Interviewer: The target is a copper-binding protein from Pseudomonadota, possibly one domain of it: MTIRNNIILAGLAATCIYFSAATAHHSHGNYEMTEYTHLEGTVMELHWMNPHTWIYLEVQDGNEEAMVWALEGGSPGALLRGGWEPDTIEAGDEITVRCHRLKDDSNGCLLGFIALPGGEEKEFD

The starting minibinder is: MLTPEEREKRRLAEYYGEKLGKILRENPEFGRRLRSAAEISLRVSESQGAKLDALYAEALVKKLEP

A model of the two together, with the target as the first chain:
Amino acid sequence: MTIRNNIILAGLAATCIYFSAATAHHSHGNYEMTEYTHLEGTVMELHWMNPHTWIYLEVQDGNEEAMVWALEGGSPGALLRGGWEPDTIEAGDEITVRCHRLKDDSNGCLLGFIALPGGEEKEFD
Amino acid sequence: MLTPEEREKRRLAEYYGEKLGKILRENPEFGRRLRSAAEISLRVSESQGAKLDALYAEALVKKLEP
Repeated sequence: MTIRNNIILAGLAATCIYFSAATAHHSHGNYEMTEYTHLEGTVMELHWMNPHTWIYLEVQDGNEEAMVWALEGGSPGALLRGGWEPDTIEAGDEITVRCHRLKDDSNGCLLGFIALPGGEEKEFD
Repeated sequence: MLTPEEREKRRLAEYYGEKLGKILRENPEFGRRLRSAAEISLRVSESQGAKLDALYAEALVKKLEP
């Protein structure tokens, strides 16, 4: 993305951010929202905090090189309403996720859905 | 001066960092990869203007320094 190049315009149209809903709709502009990336890995830590939970997931790429992904999740309140609890996912758990990867291809992802082994995927946003 | 919310984010980052500290000393490569992911969280949070998330991530990165 050429963000660095585009902002030189004098007519700084703050219009690039339109908050009609006003809920802290994080501009998810860093994430590729048009498709899902699928990851499978082992939870290193889940940090249950406001305004976003974060899951750090170790992903094996079929051999010895493991990478850790930073997964942004929903707020604790939203997750509790969706049936998640702070201990539903614990360090050491194996999960699969569908998420929106960062556009710059670094290992960050915005969570959409998580599935535990043998379970159906559930929204974690 | 930190707000009460900002102090709580710092406290959580210290709590999680201390909780991991012993394991990370026993497994330094694992810790470095976790810190690398926390740095991604920081960068994302800063670019989004999510100040509380950024403060948390920054404190976490510092707690995971070798």

Designer: All structures and binding effects here are computed predictions, not measurements.

Interviewer: What does D53->Q + A57->Y, in binder helix 3, do?

Designer: It gives a better predicted binder, which becomes the parent sequence. D53 hydrogen-bonds to target H52; Q53 bonds to that residue's backbone, stays against target P51 and adds M49. Where alanine has no steady contact, Y57 reaches target M49 and W54 and hydrogen-bonds to H47. The ring plausibly covers exposed nonpolar surface, though either change could drive the gain.

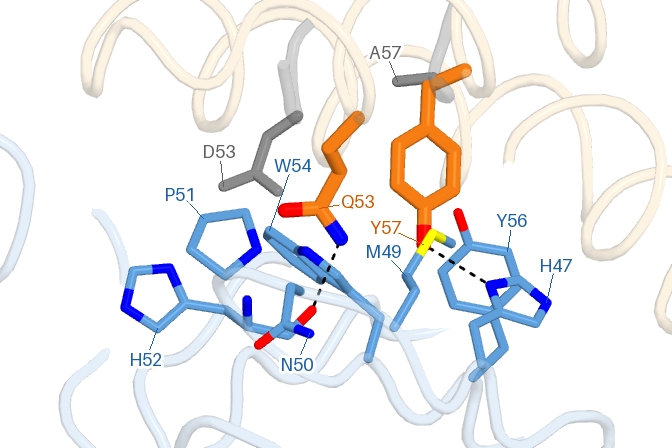
D53->Q + A57->Y, with old side chains gray, new ones orange and target residues, including H47, M49, H52 and W54, blue. These views use one predicted model apiece and draw its polar contacts as dashes; the text follows the consensus of the predictions, so the two can differ.

Interviewer: And R43->E + S47->T, in helix 2?

Designer: That is a far poorer predicted binder, with no reliable placement on the target. Binder R43 normally forms a salt bridge with target D104 and hydrogen-bonds to S106, while binder S47 has no steady partner. Glutamate probably repels D104, but the changes aren't separated.

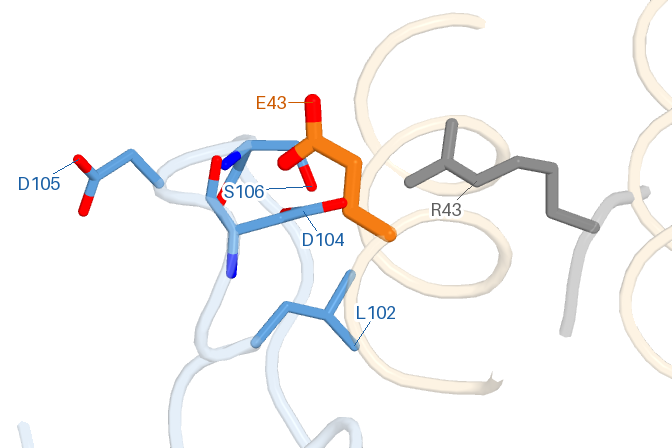
R43->E, overlaid on the parent's pose, near target D104 and S106.

Interviewer: What about Y16->L + Q48->F, in helices 1 and 2?

Designer: Again a far poorer predicted binder, and its position is uncertain. Phenylalanine cannot make binder Q48's hydrogen bonds to target H52 and E72. Binder Y16 has no consistent contact in this parent, so its part is unclear.

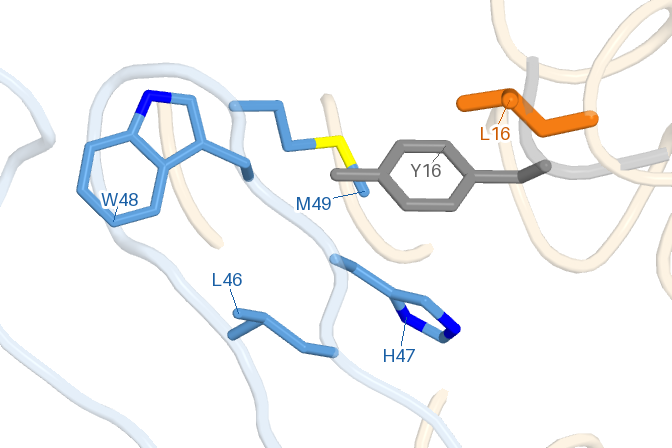
Y16->L, overlaid on the parent's pose, near target H47, W48 and M49.

Interviewer: How does R33->Q + Q48->F, both in helix 2, fare?

Designer: It is a comparable predicted binder, so the parent sequence stays. Binder position 33 trades salt bridges with target E58 and E65 for a hydrogen bond to the V68 backbone. Binder F48 replaces hydrogen bonds with packing against target A24, S27, P51 and H52. That tolerance casts suspicion on Y16->L in the previous round.

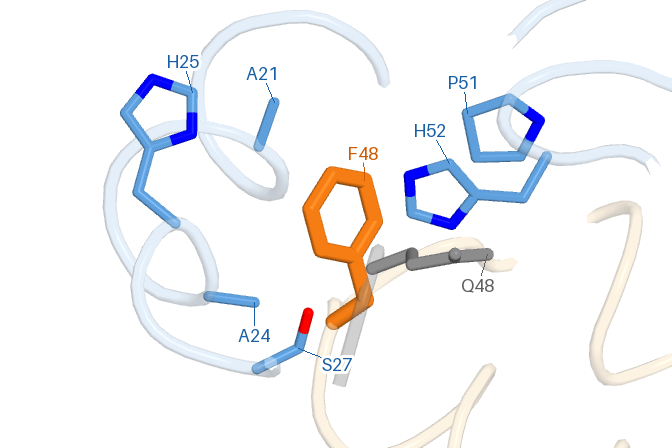
Q48->F near target A24, S27, P51 and H52, with the parent overlaid on the new pose.

Interviewer: Next is K9->Y + F30->K, in helices 1 and 2.

Designer: This is a better predicted binder, and both changes carry forward. Y9 hydrogen-bonds to the backbone of target N50, where lysine has no steady contact. F30 lies against target M44 and E58; K30 keeps M44 and forms a salt bridge with E58. Lysine's hydrocarbon stem and charged tip seem suited to that mixed patch, although neither change can take sole credit.

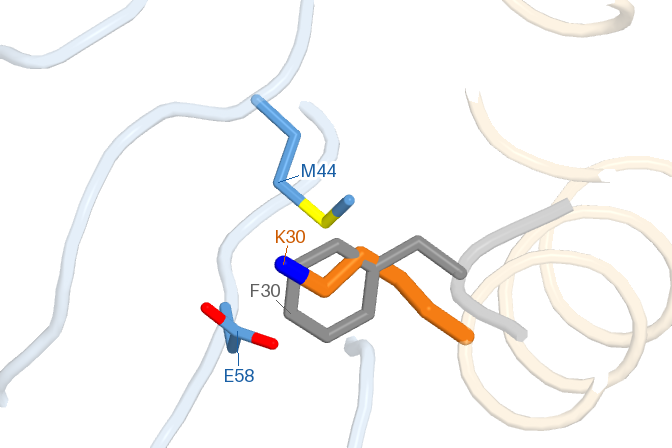
F30->K beside target M44 and E58.

Interviewer: What happens with L34->K + L60->M, in helices 2 and 3?

Designer: The result is a far poorer predicted binder that finds no dependable pose. In the parent, L34 rests on target M44 and Y56, while L60 only grazes target H47. Burying a charge at binder position 34 is the likelier problem.

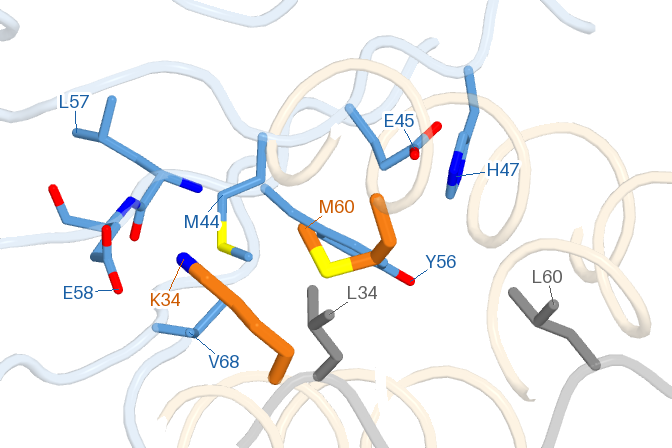
L34->K + L60->M, overlaid on the parent's pose, near target M44, H47 and Y56.

Interviewer: And R33->S + R43->K, in helix 2?

Designer: It is an equivalent predicted binder and isn't kept. Binder S33 loses the salt bridge to target E65 but bonds to the V68 backbone. Binder K43 loses the hydrogen bond to target S106 yet still pairs with D104, suggesting that positive charge is what matters there.

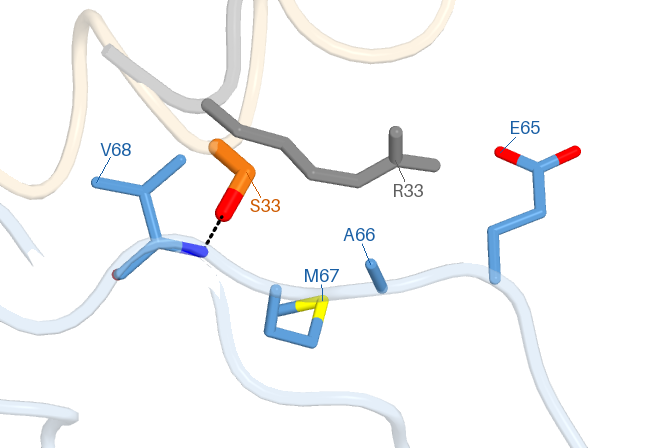
R33->S beside target E65, A66, M67 and V68.

Interviewer: What does Y56->V alone do, in binder helix 3?

Designer: It makes a far better predicted binder and joins the parent sequence. Both side chains touch target M49, so the differences lie elsewhere: binder Y16 gains a hydrogen bond to the target's W48 backbone, binder K19 meets target E45, and binder Y57 regains target M49. Perhaps the smaller valine lets its neighbours settle closer.

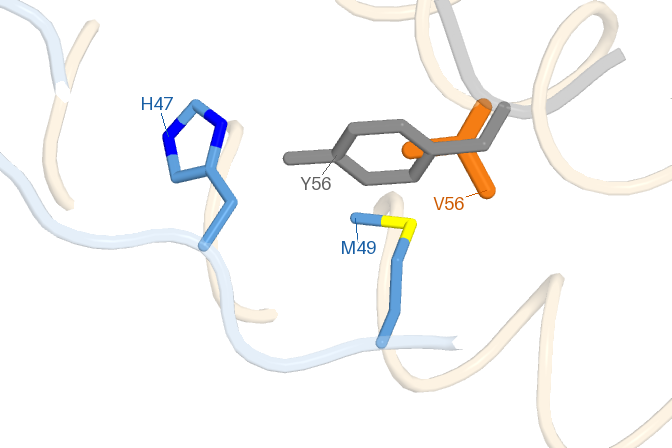
Binder Y56->V beside target H47 and M49.

Interviewer: How about L12->Y + A38->V, in helices 1 and 2?

Designer: That is a similar predicted binder, so neither is retained. Glancing contacts become fuller, with Y12 against target M49 and V38 against target Y56, but binder Y57 loses its packing on target H47. Extra bulk here appears to offer no net benefit.

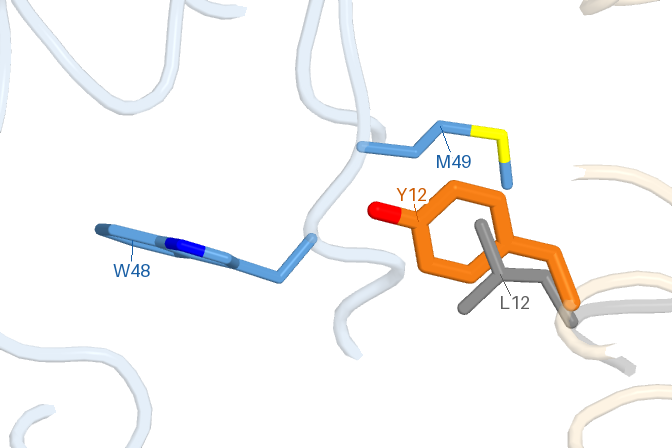
L12->Y beside target W48 and M49.

Interviewer: And Y16->V, in helix 1?

Designer: A far poorer predicted binder results. The tyrosine now lies across target H47 and M49 and bonds to the W48 backbone, whereas valine only brushes target E45 and H47. It probably falls short for lack of both reach and a hydroxyl.

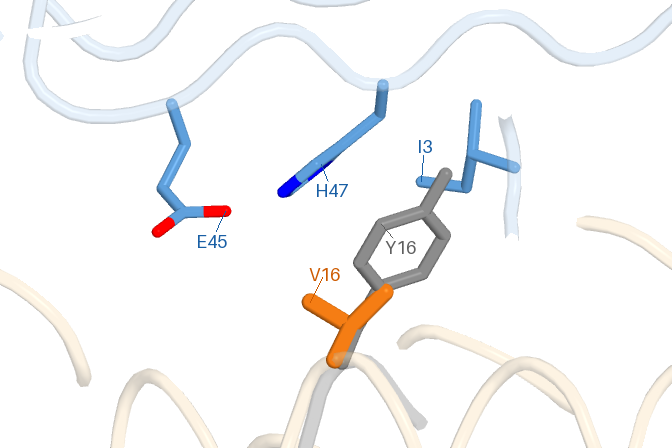
Y16->V near target E45 and H47, with the parent overlaid on the new pose.

Interviewer: What of I40->V, in helix 2?

Designer: As a predicted binder it is level with the parent sequence, which stays. Valine keeps target A70 and N107 but gives up S106 and G108, while binder S36 gains a hydrogen bond to target N107. The extra carbon seems dispensable.

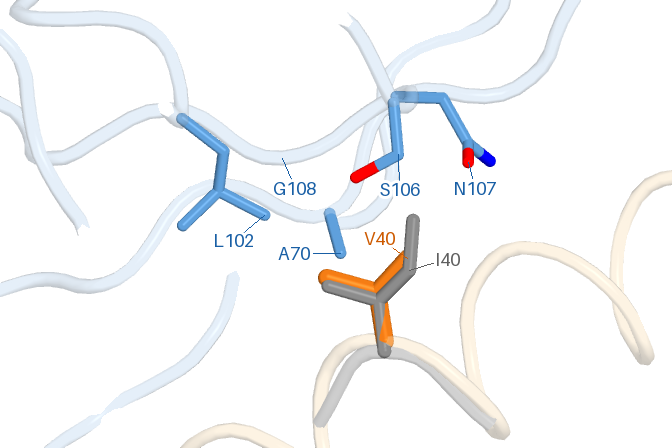
I40->V among target A70, S106, N107 and G108.

Interviewer: What if Q53->D restores the starting residue in helix 3?

Designer: That makes a far poorer predicted binder. Aspartate still touches target P51 and bonds to H52, but loses M49 and the bond to H52's backbone. This isolates position 53 as important in the current parent, probably because the longer, neutral amide can donate a hydrogen bond and aspartate cannot.

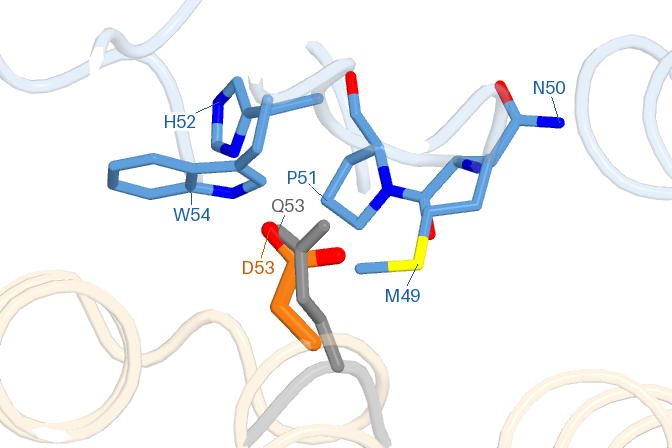
Q53->D near target M49, P51 and H52, with the parent overlaid on the new pose.

Interviewer: And K30->R, in helix 2?

Designer: It is much the same as a predicted binder, so lysine remains. Arginine preserves both the packing on target M44 and the salt bridge to E58, so either long, positive side chain seems to serve.

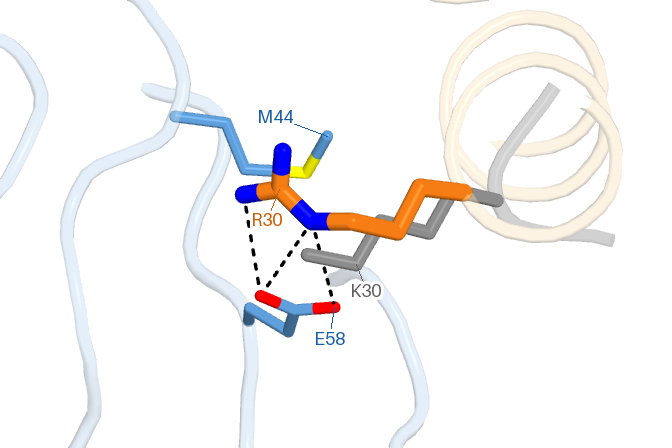
K30->R beside target M44 and E58.

Interviewer: How does L34->K + A38->T, in the same helix, turn out?

Designer: It is a far poorer predicted binder. The pose shifts, and neither new residue holds a target contact. Both variants carrying L34->K fare badly, which suggests that target M44 and Y56 need a nonpolar partner, although that change is not seen alone.

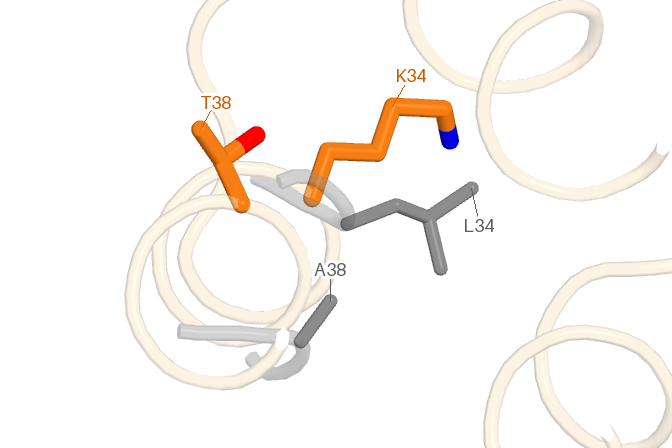
L34->K + A38->T, with the parent overlaid on the new pose and no target residue close enough to draw.

Interviewer: What about Y57->F, in helix 3?

Designer: This is a comparable predicted binder, and tyrosine stays. Phenylalanine loses the hydrogen bond and packing with target H47 but still covers M49 and W54. The hydroxyl therefore looks optional.

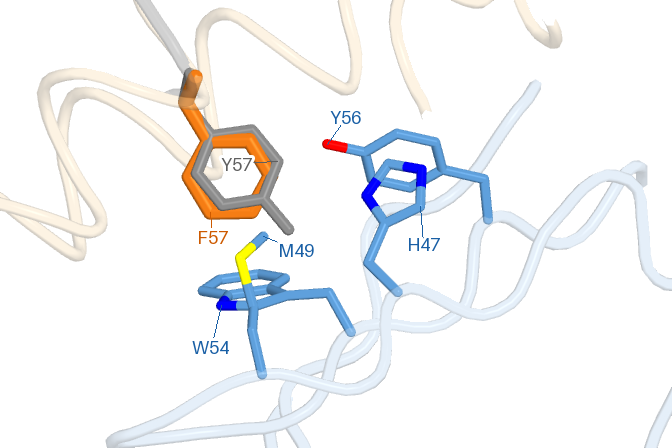
Y57->F beside target H47, M49 and W54.

Interviewer: And Y16->T, in helix 1?

Designer: That gives a poorer predicted binder, though the drop is smaller than with valine. Threonine only skims target E45 and H47, losing M49 and the W48 backbone bond. A hydroxyl on a short side chain apparently cannot replace tyrosine.

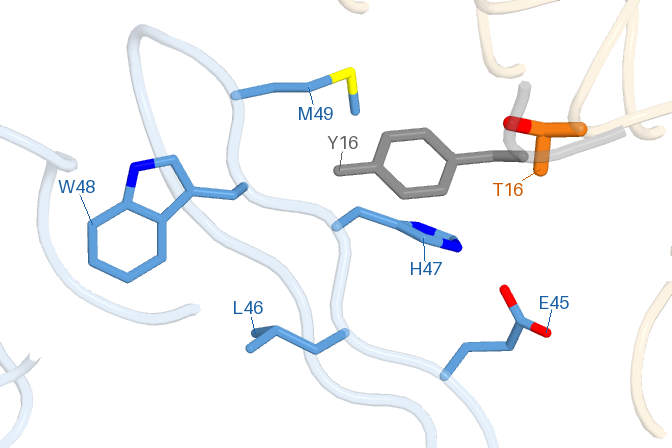
Y16->T near target E45, H47, W48 and M49.

Interviewer: What does Q48->F + Q53->D do, across helices 2 and 3?

Designer: It yields a far poorer predicted binder. Binder F48 touches target S27 and H52 without glutamine's hydrogen bonds, and binder D53 again misses the H52 backbone. Since Q53->D alone causes a large drop, it could account for this one.

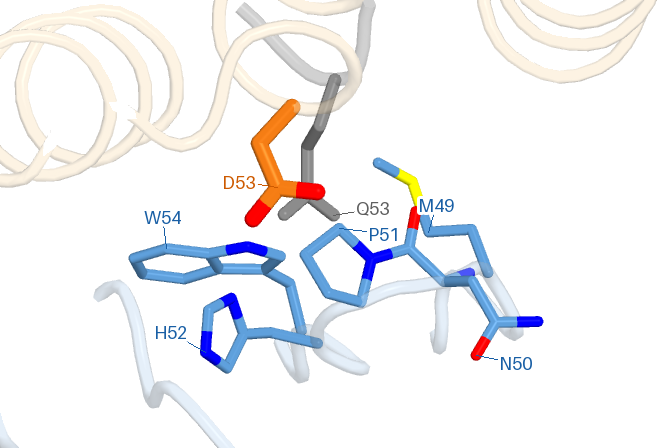
Q53->D beside target M49, P51 and H52.

Interviewer: And K19->R + R32->L, in helices 1 and 2?

Designer: It is neither a better nor a poorer predicted binder, and isn't adopted. R19 adds a salt bridge to target E45, while L32 loses a marginal contact with target E65. The new charge pair may be too exposed to water to add much.

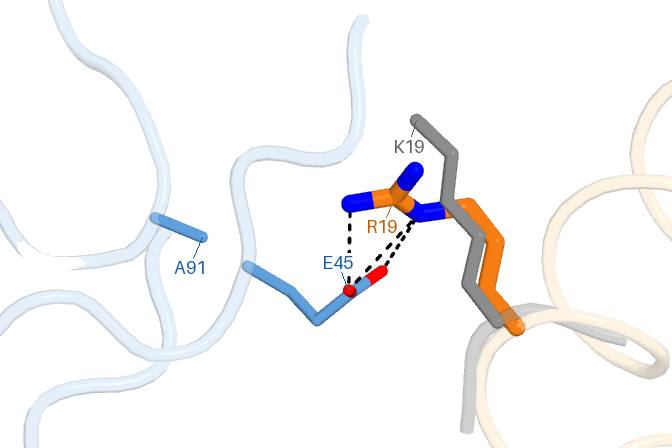
K19->R near target E45 and A91.

Interviewer: Which design is best overall?

Designer: The one carrying K9->Y + F30->K + D53->Q + Y56->V + A57->Y. It has a confidently modelled interface and is a far better predicted binder than the start: MLTPEEREYRRLAEYYGEKLGKILRENPEKGRRLRSAAEISLRVSESQGAKLQALVYEALVKKLEP

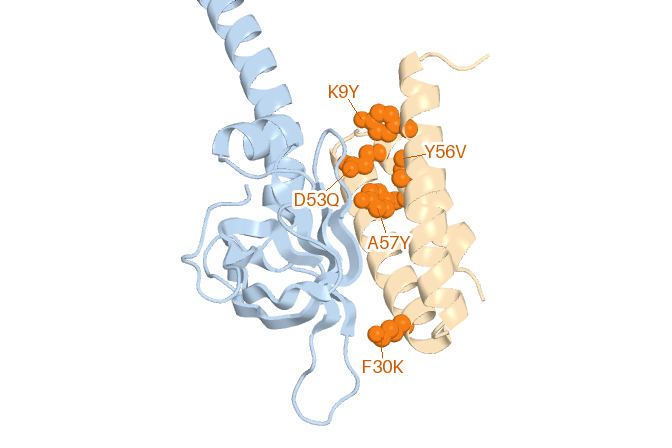
The final complex, with the target pale blue, the binder pale orange and side chains that differ from the start as orange spheres.

Interviewer: So what does this target want from a binder?

Designer: The predictions favor close coverage of the target's stretch from H47 to H52, including hydrogen bonds to its backbone. On the binder, single changes support tyrosine at 16, glutamine at 53 and compact valine at 56, with either tyrosine or phenylalanine at 57.

Paired changes point, less firmly, to nonpolar leucine at binder position 34 and positive side chains at 30 and 43, facing target E58 and D104. Binder positions 33 and 40 accept smaller residues, and added contacts at 12, 19 and 38 bring no clear gain.

The predictions disfavor short side chains at binder position 16, aspartate at 53 and bulky tyrosine at 56, and probably also lysine at 34 and a negative charge at 43.